# Supplementary Note: Nanobody Edits at the Interface with an Isoleucine-Patch Acetyltransferase

The target is a carbonic anhydrase or acetyltransferase of the isoleucine patch superfamily, from Lachnospiraceae; the sequence shown may be one domain of it.

Target, numbered sequentially from its first residue: MREPVIDKKAYIAKSADVCGDVTIGPMCSVWNHATIRGDRDSITIGEGSNIQDNAVVHEEKGLPVTIGKYVTVGHSAIVHGSFVDDYTLIGMHATIMNGCHIGKNCIIGAGALVTENTVIPDDSLVLGMPAKVVKKVSDEQKAHFKENAMRYVQEAMELLED

Starting nanobody, numbered the same way: EVQLVESGGGLVQPGGSLRLSCAASGSISNILFMAWYRQAPGKGRELVAGIWAKGHAIYADSVKGRFTISRDNAKNTLYLQMNSLRPEDTAVYYCAFAPPNRRAPRLYYYWGQGTLVTVSS

Predicted structure:
Amino acid sequence: MREPVIDKKAYIAKSADVCGDVTIGPMCSVWNHATIRGDRDSITIGEGSNIQDNAVVHEEKGLPVTIGKYVTVGHSAIVHGSFVDDYTLIGMHATIMNGCHIGKNCIIGAGALVTENTVIPDDSLVLGMPAKVVKKVSDEQKAHFKENAMRYVQEAMELLED
Amino acid sequence: EVQLVESGGGLVQPGGSLRLSCAASGSISNILFMAWYRQAPGKGRELVAGIWAKGHAIYADSVKGRFTISRDNAKNTLYLQMNSLRPEDTAVYYCAFAPPNRRAPRLYYYWGQGTLVTVSS
């Protein structure tokens, strides 16, 4: 099992567990009790993304996790064996199952279950169990969630300076 | 430097078939994910199909059962077999390769220039 490659400008909370073939880019933050385990394939987390408290990121052989830049993985969310493009928000307690491709600027609602092999187009608001695209994300929502991601970047940078 | 070149587009009647190819020039190894995107006039670019290195494939709902994605890892070549084509499939089709780059933050590092598919009666 490879050792994680973590950018020096990434904040990893003491209680988080990051192990295996995991690459974490600059300005990322991984919060309390999050688990990121790359023991069957690989996990890549792009610049400025935040993996919040108790979230789980895990993959499957042949289905690596790729998380883009400025992605929010909310509290207790699960991202498993899937591809999550830039600026997407995975709401708290949502589950992304194996083989999914989540486009850019999406909002996956709290508690949503995105079932295996689901393709979510860019700019989608997704709700429910099983999850469905309910409408397009507005420009105002996109700006709001980009600001939220930047707040996590600011918090991470401040913690690293301390 | 890596360039992606799509081919196989053209004009076809509804119900017809086309096979798209995307070949990479240059040396690429360990490409995690290869995908076909399309962009219709006045619309955003959307994922049509994707395939991981071990062969797991995914499809947009609009093309499931009609399109088949495949890849040849030895040749770094991506294919899309498009059957039962509809006017709604008319678009410029692009390929995208996501190589494993432990230091790069971007998901798609390489894009092709596009190939036009027109489905018209």
């Amino acid at each position: 099992m490879r050792e994680p490659v973590i950018d020096k400008k990434a904040y990893i909370a003491k209680s988080a567990d990051v192990c295996g073939d995991v690459t974490i880019g600059p300005m990322c933050s991984v919060w309390n009790h999050a688990t990121i385990r790359g023991d069957r394939d690989s996990i890549t987390i792009g610049e400025g993304s935040n993996i919040q408290d108790n979230a789980v990121v895990h993959e499957e052989k042949g289905l690596p996790v790729t998380i883009g830049k400025y992605v929010t993985v909310g509290h207790s969310a699960i991202v498993h064996g899937s591809f999550v493009d830039d600026y997407t928000l995975i709401g708290m307690h949502a589950t992304i199952m194996n083989g999914c491709h989540i486009g850019k600027n999406c909002i996956i609602g709290a508690g949503a279950l995105v079932t295996e092999n689901t393709v979510i187009p860019d700019d989608s608001l997704v709700l429910g169990m099983p999850a469905k695209v309910v409408k397009k994300v507005s420009d105002e929502q996109k700006a709001h969630f980009k600001e939220n991601a930047m707040r996590y970047v600011q918090e991470a940078m401040e913690l690293l300076e301390d | 430097e890596v360039q992606l070149v799509e081919s196989g587009g053209g004009l076809v009647q509804p119900g017809g078939s086309l096979r798209l190819s995307c070949a990479a020039s240059g040396s690429i190894s360990n490409i995690l994910f290869m995908a076909w995107y399309r962009q219709a006039p006045g619309k955003g670019r959307e994922l049509v199909a994707g395939i991981w290195a071990k062969g797991h494939a995914i499809y947009a709902d609009s093309v499931k059962g009609r399109f088949t994605i495949s890849r040849d890892n030895a040749k770094n070549t991506l294919y899309l077999q498009m059957n039962s084509l509809r006017p709604e499939d008319t678009a410029v089709y692009y390929c995208a390769f996501a190589p494993p780059n432990r230091r790069a933050p971007r998901l798609y590092y390489y894009w092709g220039q596009g190939t036009l598919v027109t489905v018209s009666s």

Every structure and every change in binding described here is computed; none has been measured.

## The end of CDR2 and the middle of CDR3

The first step makes Y59F + R102A in the starting design. The binder's Tyr59, at the end of CDR2, only grazes the target's Val119. Arg102, in CDR3, forms a salt bridge with the target's Asp21 but also sits close to the target's Arg2, a like charge. With both edits, the design is a far better predicted binder, and both are carried forward. Phe59 still only grazes Val119, while Ala102 pairs backbone to backbone with the target's Glu47. Elsewhere in CDR3, Arg103 gains a salt bridge with Asp7, and the backbones of Pro105 and Leu107 gain hydrogen bonds to Lys69 and Asp86. Relief from the repulsion near Arg2 may contribute, but the two edits are not tested apart.

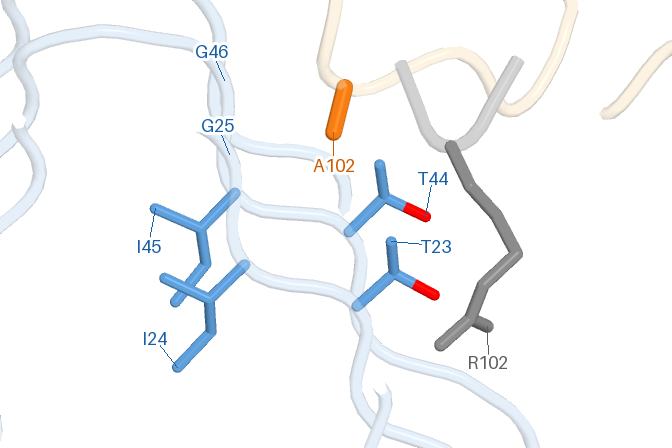
R102A in close-up, old side chain gray and new one orange, with the old binder laid onto the new pose and target residues including Thr23, Thr44 and Ile45 in blue. Dashes in these pictures mark polar contacts in a single prediction; the discussion ignores those that don't recur across predictions.

## CDR3 against Phe83 and Asp7

The next step is F59T + L107I. Phe59 has only its light touch on Val119. Leu107 does much more: it packs on the target's Thr66, Gly68, Phe83 and Asp85, and its backbone hydrogen-bonds to Asp86. The pair makes a far poorer predicted binder, so the best design so far stands. The model no longer places the binder reliably, and no new contacts can be read. Isoleucine is as oily as leucine and similar in size, so lost polarity or bulk does not explain the result, and Thr59 may share the blame.

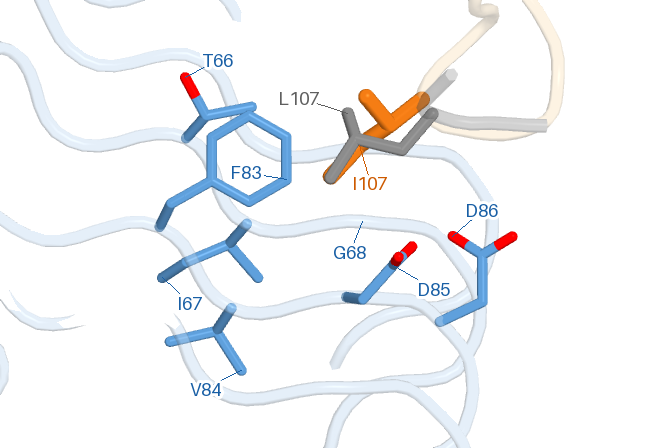
L107I in close-up, with the target's Thr66, Gly68, Phe83 and Asp85 among the residues drawn.

L107Y then changes the same CDR3 position alone, with the same leucine contacts at stake. Predicted binding is again far poorer than for the best design so far, which is kept. The pose is too uncertain to show what Tyr107 touches. Tyrosine is larger than leucine and carries a polar hydroxyl, and either feature may suit this site badly.

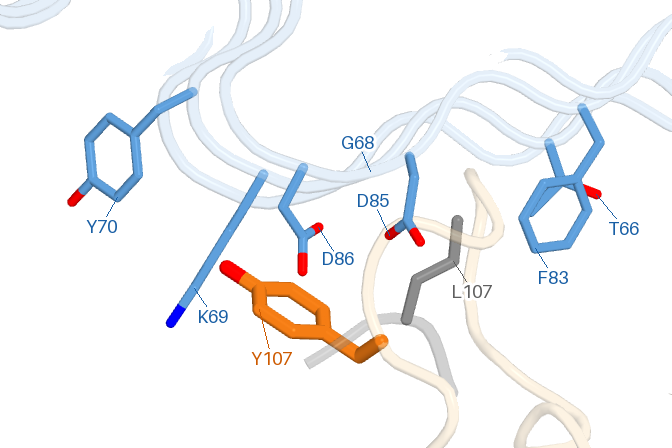
L107Y in close-up, the variant laid onto the earlier design's pose, with the target's Thr66, Gly68, Phe83 and Asp85 among the residues drawn.

L107S tries a small, polar side chain in place of the same leucine, again as a single edit. The design becomes a far poorer predicted binder and is set aside. Its placement on the target is not dependable either. Serine offers much less oily surface than leucine, a likely handicap beside Phe83.

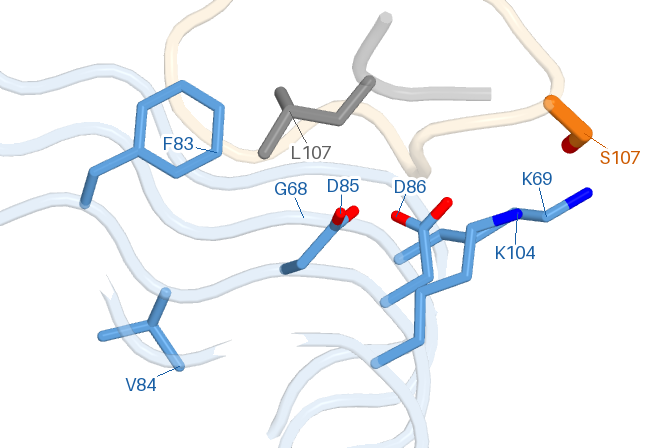
L107S in close-up, the variant laid onto the earlier design's pose, with the target's Gly68, Phe83, Asp85 and Asp86 among the residues drawn.

R103P moves to another CDR3 residue. Arg103 forms a salt bridge with the target's Asp7 and packs on Pro26. The edited design is, by a wide margin, a poorer predicted binder, and Arg103 stays. No trustworthy contacts emerge for Pro103. Proline has no charge to offer Asp7, which probably matters here.

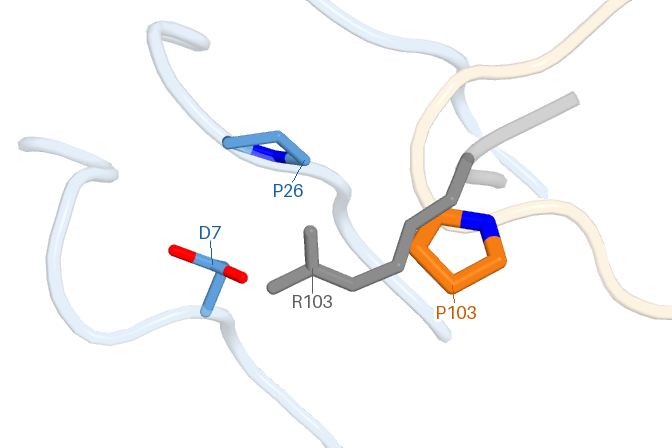
R103P in close-up, the variant laid onto the earlier design's pose, with the target's Asp7 and Pro26.

## CDR2 beside Gly62 and Leu63

K54S falls in CDR2, where Lys54 packs on the target's Gly62. The design is a better predicted binder, and Ser54 is carried forward. The serine still packs on Gly62, and its side chain now hydrogen-bonds to that residue's backbone. A short polar side chain appears to suit this spot better than a long charged one.

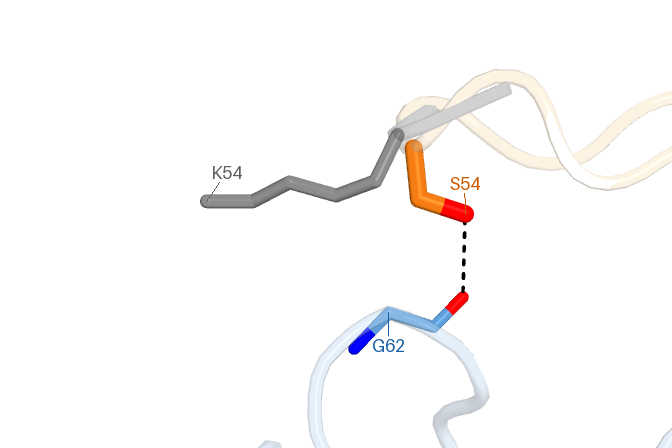
K54S in close-up, with the target's Gly62.

S54D + A102R comes next. It replaces the serine just described, along with Ala102, whose backbone pairs with that of the target's Glu47. Together the edits give a far poorer predicted binder, and neither is kept. The model settles on no reliable pose. Arg102 restores the positive charge that sat near the target's Arg2 in the starting design, a plausible cost, but the share due to Asp54 is unknown.

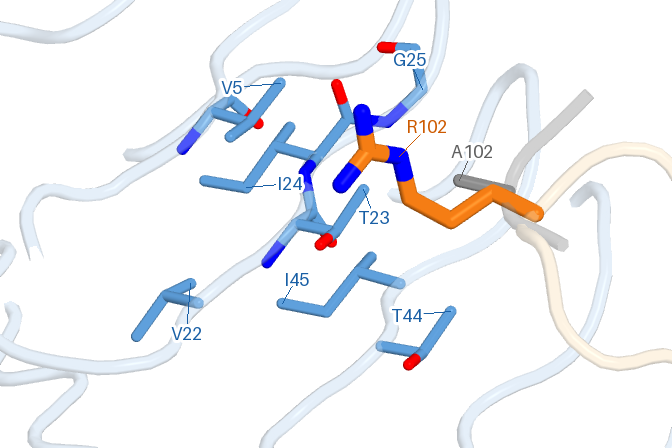
A102R in close-up, the variant laid onto the earlier design's pose, with the target's Thr23, Ile24, Thr44 and Ile45 among the residues drawn.

H56F + L107M pairs a CDR2 edit with one in CDR3. His56 packs on the target's Leu63 and hydrogen-bonds to Asn117; Leu107 holds the packing and backbone contacts already described. Predicted binding falls far below that of the best design so far, which is unchanged. The new side chains have no dependable positions. Phenylalanine cannot replace the histidine's hydrogen bond, which may be part of the loss, though Met107 could also contribute.

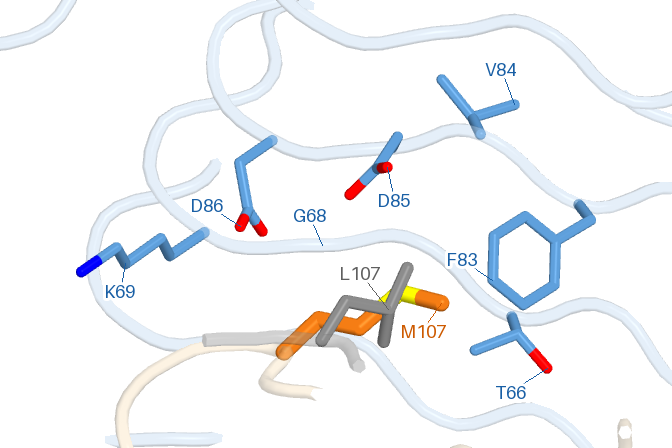
L107M in close-up, the variant laid onto the earlier design's pose, with the target's Thr66, Gly68, Phe83 and Asp85 among the residues drawn.

## The start of CDR3 and the Asp21 strand

P100R + Y109R places two arginines in CDR3. Pro100 merely brushes the target's Thr44, and Tyr109 has no lasting target contact. The result is a better predicted binder, and both edits are carried forward. Arg100 forms a salt bridge with Asp21, hydrogen-bonds to Thr23, Thr44 and the backbone of Ile43, and packs on Thr44. Arg109, like the tyrosine before it, holds nothing on the target steadily. The gain therefore probably comes mostly from Arg100 meeting an acidic residue, although no variant separates the two.

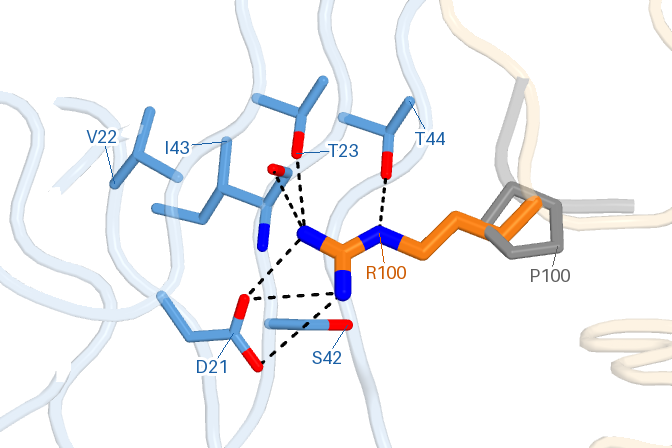
P100R in close-up, with the target's Asp21, Thr23, Ile43 and Thr44 among the residues drawn.

## CDR1 and CDR2 around His101

F33I + R106N reaches CDR1 for the first time. Phe33 packs on the target's Phe83 and His101, while Arg106, in CDR3, lightly touches Asp86. This version is a poorer predicted binder, and the best design so far is retained. Ile33 keeps Phe83 but loses His101, and Asn106 hydrogen-bonds to the target's Lys104. Nearby, Leu32 gains packing on Pro64 and Ala98 loses its packing on Phe83. Arg100 exchanges its salt bridge with Asp21 for one with Asp41, and its hydrogen bond to Thr23 for one to Ser42. Loss of an aromatic ring beside His101 is a likely factor, but Asn106 changes too.

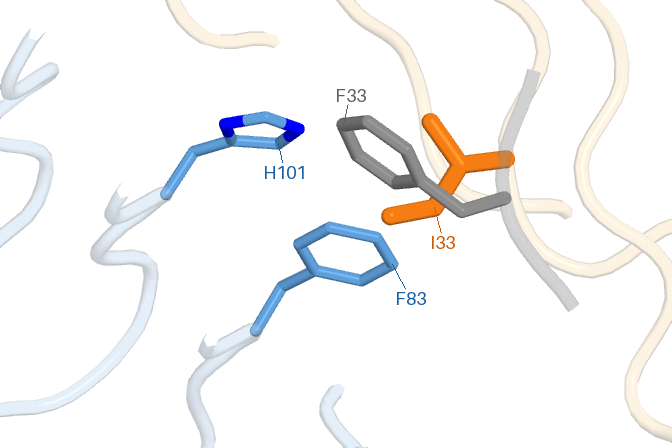
F33I in close-up, with the target's Phe83 and His101.

F33D + I58N alters the same phenylalanine together with Ile58 of CDR2, which packs on the target's His101, Asn117 and Val119. The combination is far poorer in predicted binding, and both original residues remain. Neither new side chain can be placed with confidence. A charged and a polar group probably make weak substitutes for two oily ones, but the edits cannot be ranked against each other.

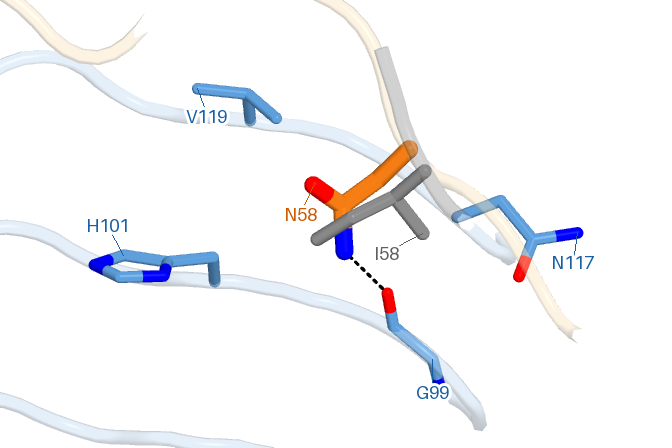
I58N in close-up, with the target's Gly99, His101, Asn117 and Val119.

H56P tests the CDR2 histidine alone, with its packing on Leu63 and its hydrogen bond to Asn117. It yields a far poorer predicted binder, so His56 stays. Pro56 still packs on Leu63 but loses the bond to Asn117. Around it, Ile58 gives up His101 for Cys100, and Arg100 loses its hydrogen bond to the backbone of Ile43. The missing polar contact at Asn117 is a reasonable suspect.

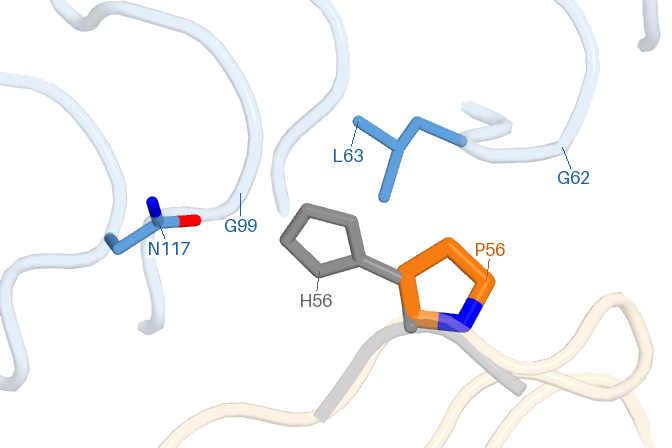
H56P in close-up, with the target's Gly62, Leu63, Gly99 and Asn117.

H56Q + L107F returns to two familiar positions. His56 has the contacts just named, and Leu107 still packs on Thr66, Gly68, Phe83 and Asp85. The pair is a much poorer predicted binder than the best design so far, which again stands. No firm pose is available for either residue. Glutamine is polar enough to hydrogen-bond, so polarity alone does not account for the outcome; the bulkier Phe107 may weigh against it.

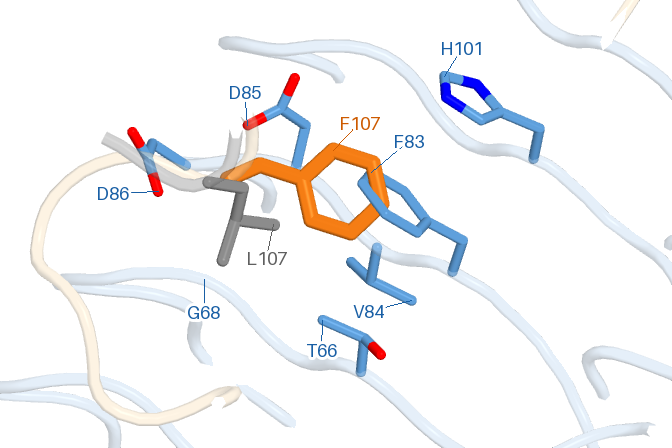
L107F in close-up, the variant laid onto the earlier design's pose, with the target's Thr66, Phe83, Asp85 and His101 among the residues drawn.

## CDR3 from Arg100 to Tyr108

R100L + N101I removes the arginine that reaches Asp21, Thr23, Ile43 and Thr44, along with Asn101, which only skims Thr44. Predicted binding is far poorer, and neither edit is adopted. The model gives no reliable view of the new contacts. Leucine cannot form a salt bridge with Asp21, a probable cause, though Ile101 may add to the harm.

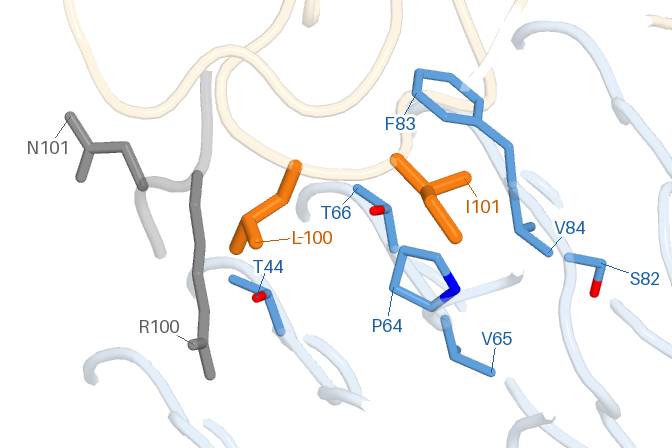
R100L + N101I in close-up, the variant laid onto the earlier design's pose, with the target's Thr44, Pro64, Thr66 and Phe83 among the residues drawn.

I58F + Y108F enlarges one CDR2 side chain and trims a hydroxyl from CDR3. Ile58 packs on His101, Asn117 and Val119; Tyr108 packs on Phe83 and hydrogen-bonds to His101. Together the edits make a far poorer predicted binder, and the best design so far is kept. The contacts of both phenylalanines remain unresolved. Phe108 has no hydroxyl for hydrogen bonding and Phe58 is bulkier than isoleucine, so either could be responsible.

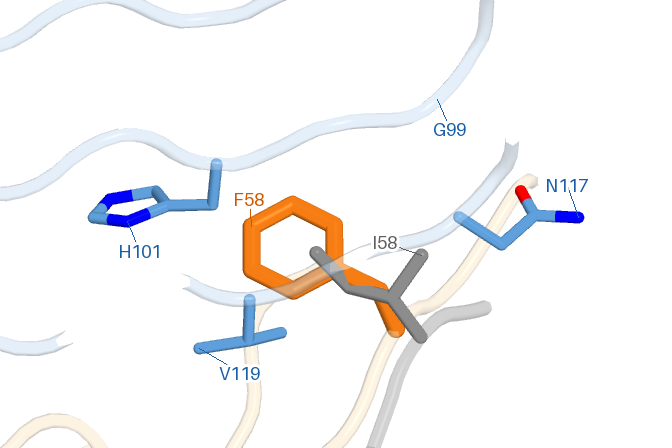
I58F in close-up, with the target's Gly99, His101, Asn117 and Val119.

R103W + Y108R replaces the arginine paired with Asp7 and the tyrosine that contacts Phe83 and His101. This too is a far poorer predicted binder, and it is not carried forward. Neither Trp103 nor Arg108 holds a steady target contact. Tyr37 now packs on and hydrogen-bonds to His101, and Arg109 forms a salt bridge with Asp85. Against that, Arg100 loses its packing on Thr44 and its bond to the backbone of Ile43, and Ala102 loses its backbone pairing with Glu47. Tryptophan lacks the charge that Arg103 offers Asp7, which probably contributes.

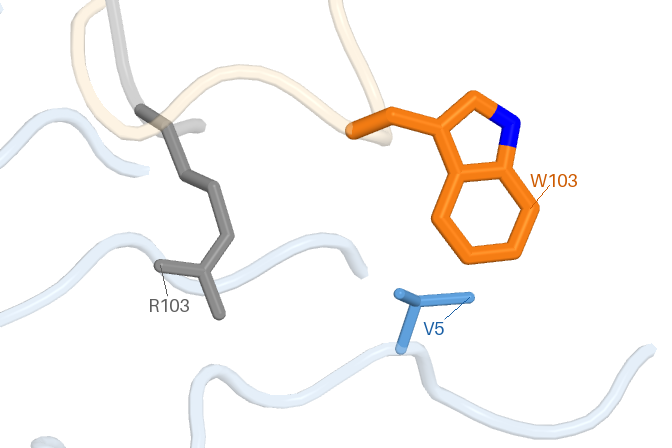
R103W in close-up, the old binder laid onto the new pose, with the target's Val5.

## The final design

The best design overall carries Y59F, R102A, K54S, P100R and Y109R, and is a far better predicted binder than the start.

Final nanobody: EVQLVESGGGLVQPGGSLRLSCAASGSISNILFMAWYRQAPGKGRELVAGIWASGHAIFADSVKGRFTISRDNAKNTLYLQMNSLRPEDTAVYYCAFAPRNARAPRLYRYWGQGTLVTVSS

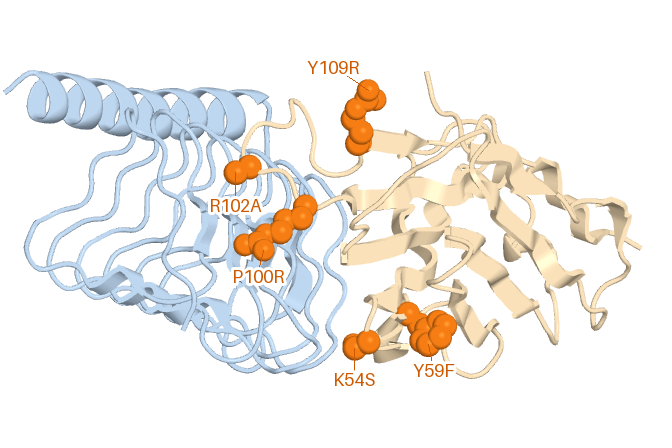
The whole final complex, with the target in pale blue, the binder in pale orange and the side chains that differ from the start as orange spheres.

## What this target wants from a binder

The predictions favor an oily center framed by well-placed polar and charged groups. At position 107, leucine is the side chain to keep beside Phe83. Tyrosine and serine each fail to match it alone, and isoleucine, methionine and phenylalanine do no better in paired edits. Phe33 and Ile58 appear to support the same oily surface around Phe83, His101 and Val119, though they are only ever changed alongside other residues.

Arginines are favored where the target offers acids: Arg103 at Asp7, and Arg100 at Asp21. The case for Arg103 is firmer, because proline replaces it alone; Arg100 always changes with a neighbor. At position 102, small alanine is favored over arginine, which brings a charge near the target's Arg2, but this too rests on paired edits.

In CDR2, position 54 favors a small polar serine against Gly62, and position 56 favors histidine, which joins Leu63 and Asn117. Tyr108 looks worth keeping for its ring and its hydroxyl, with the evidence again from paired edits. The predictions advise against altering Leu107, proline at positions 56 or 103, and, more tentatively, polar or acidic groups in place of Phe33 and Ile58.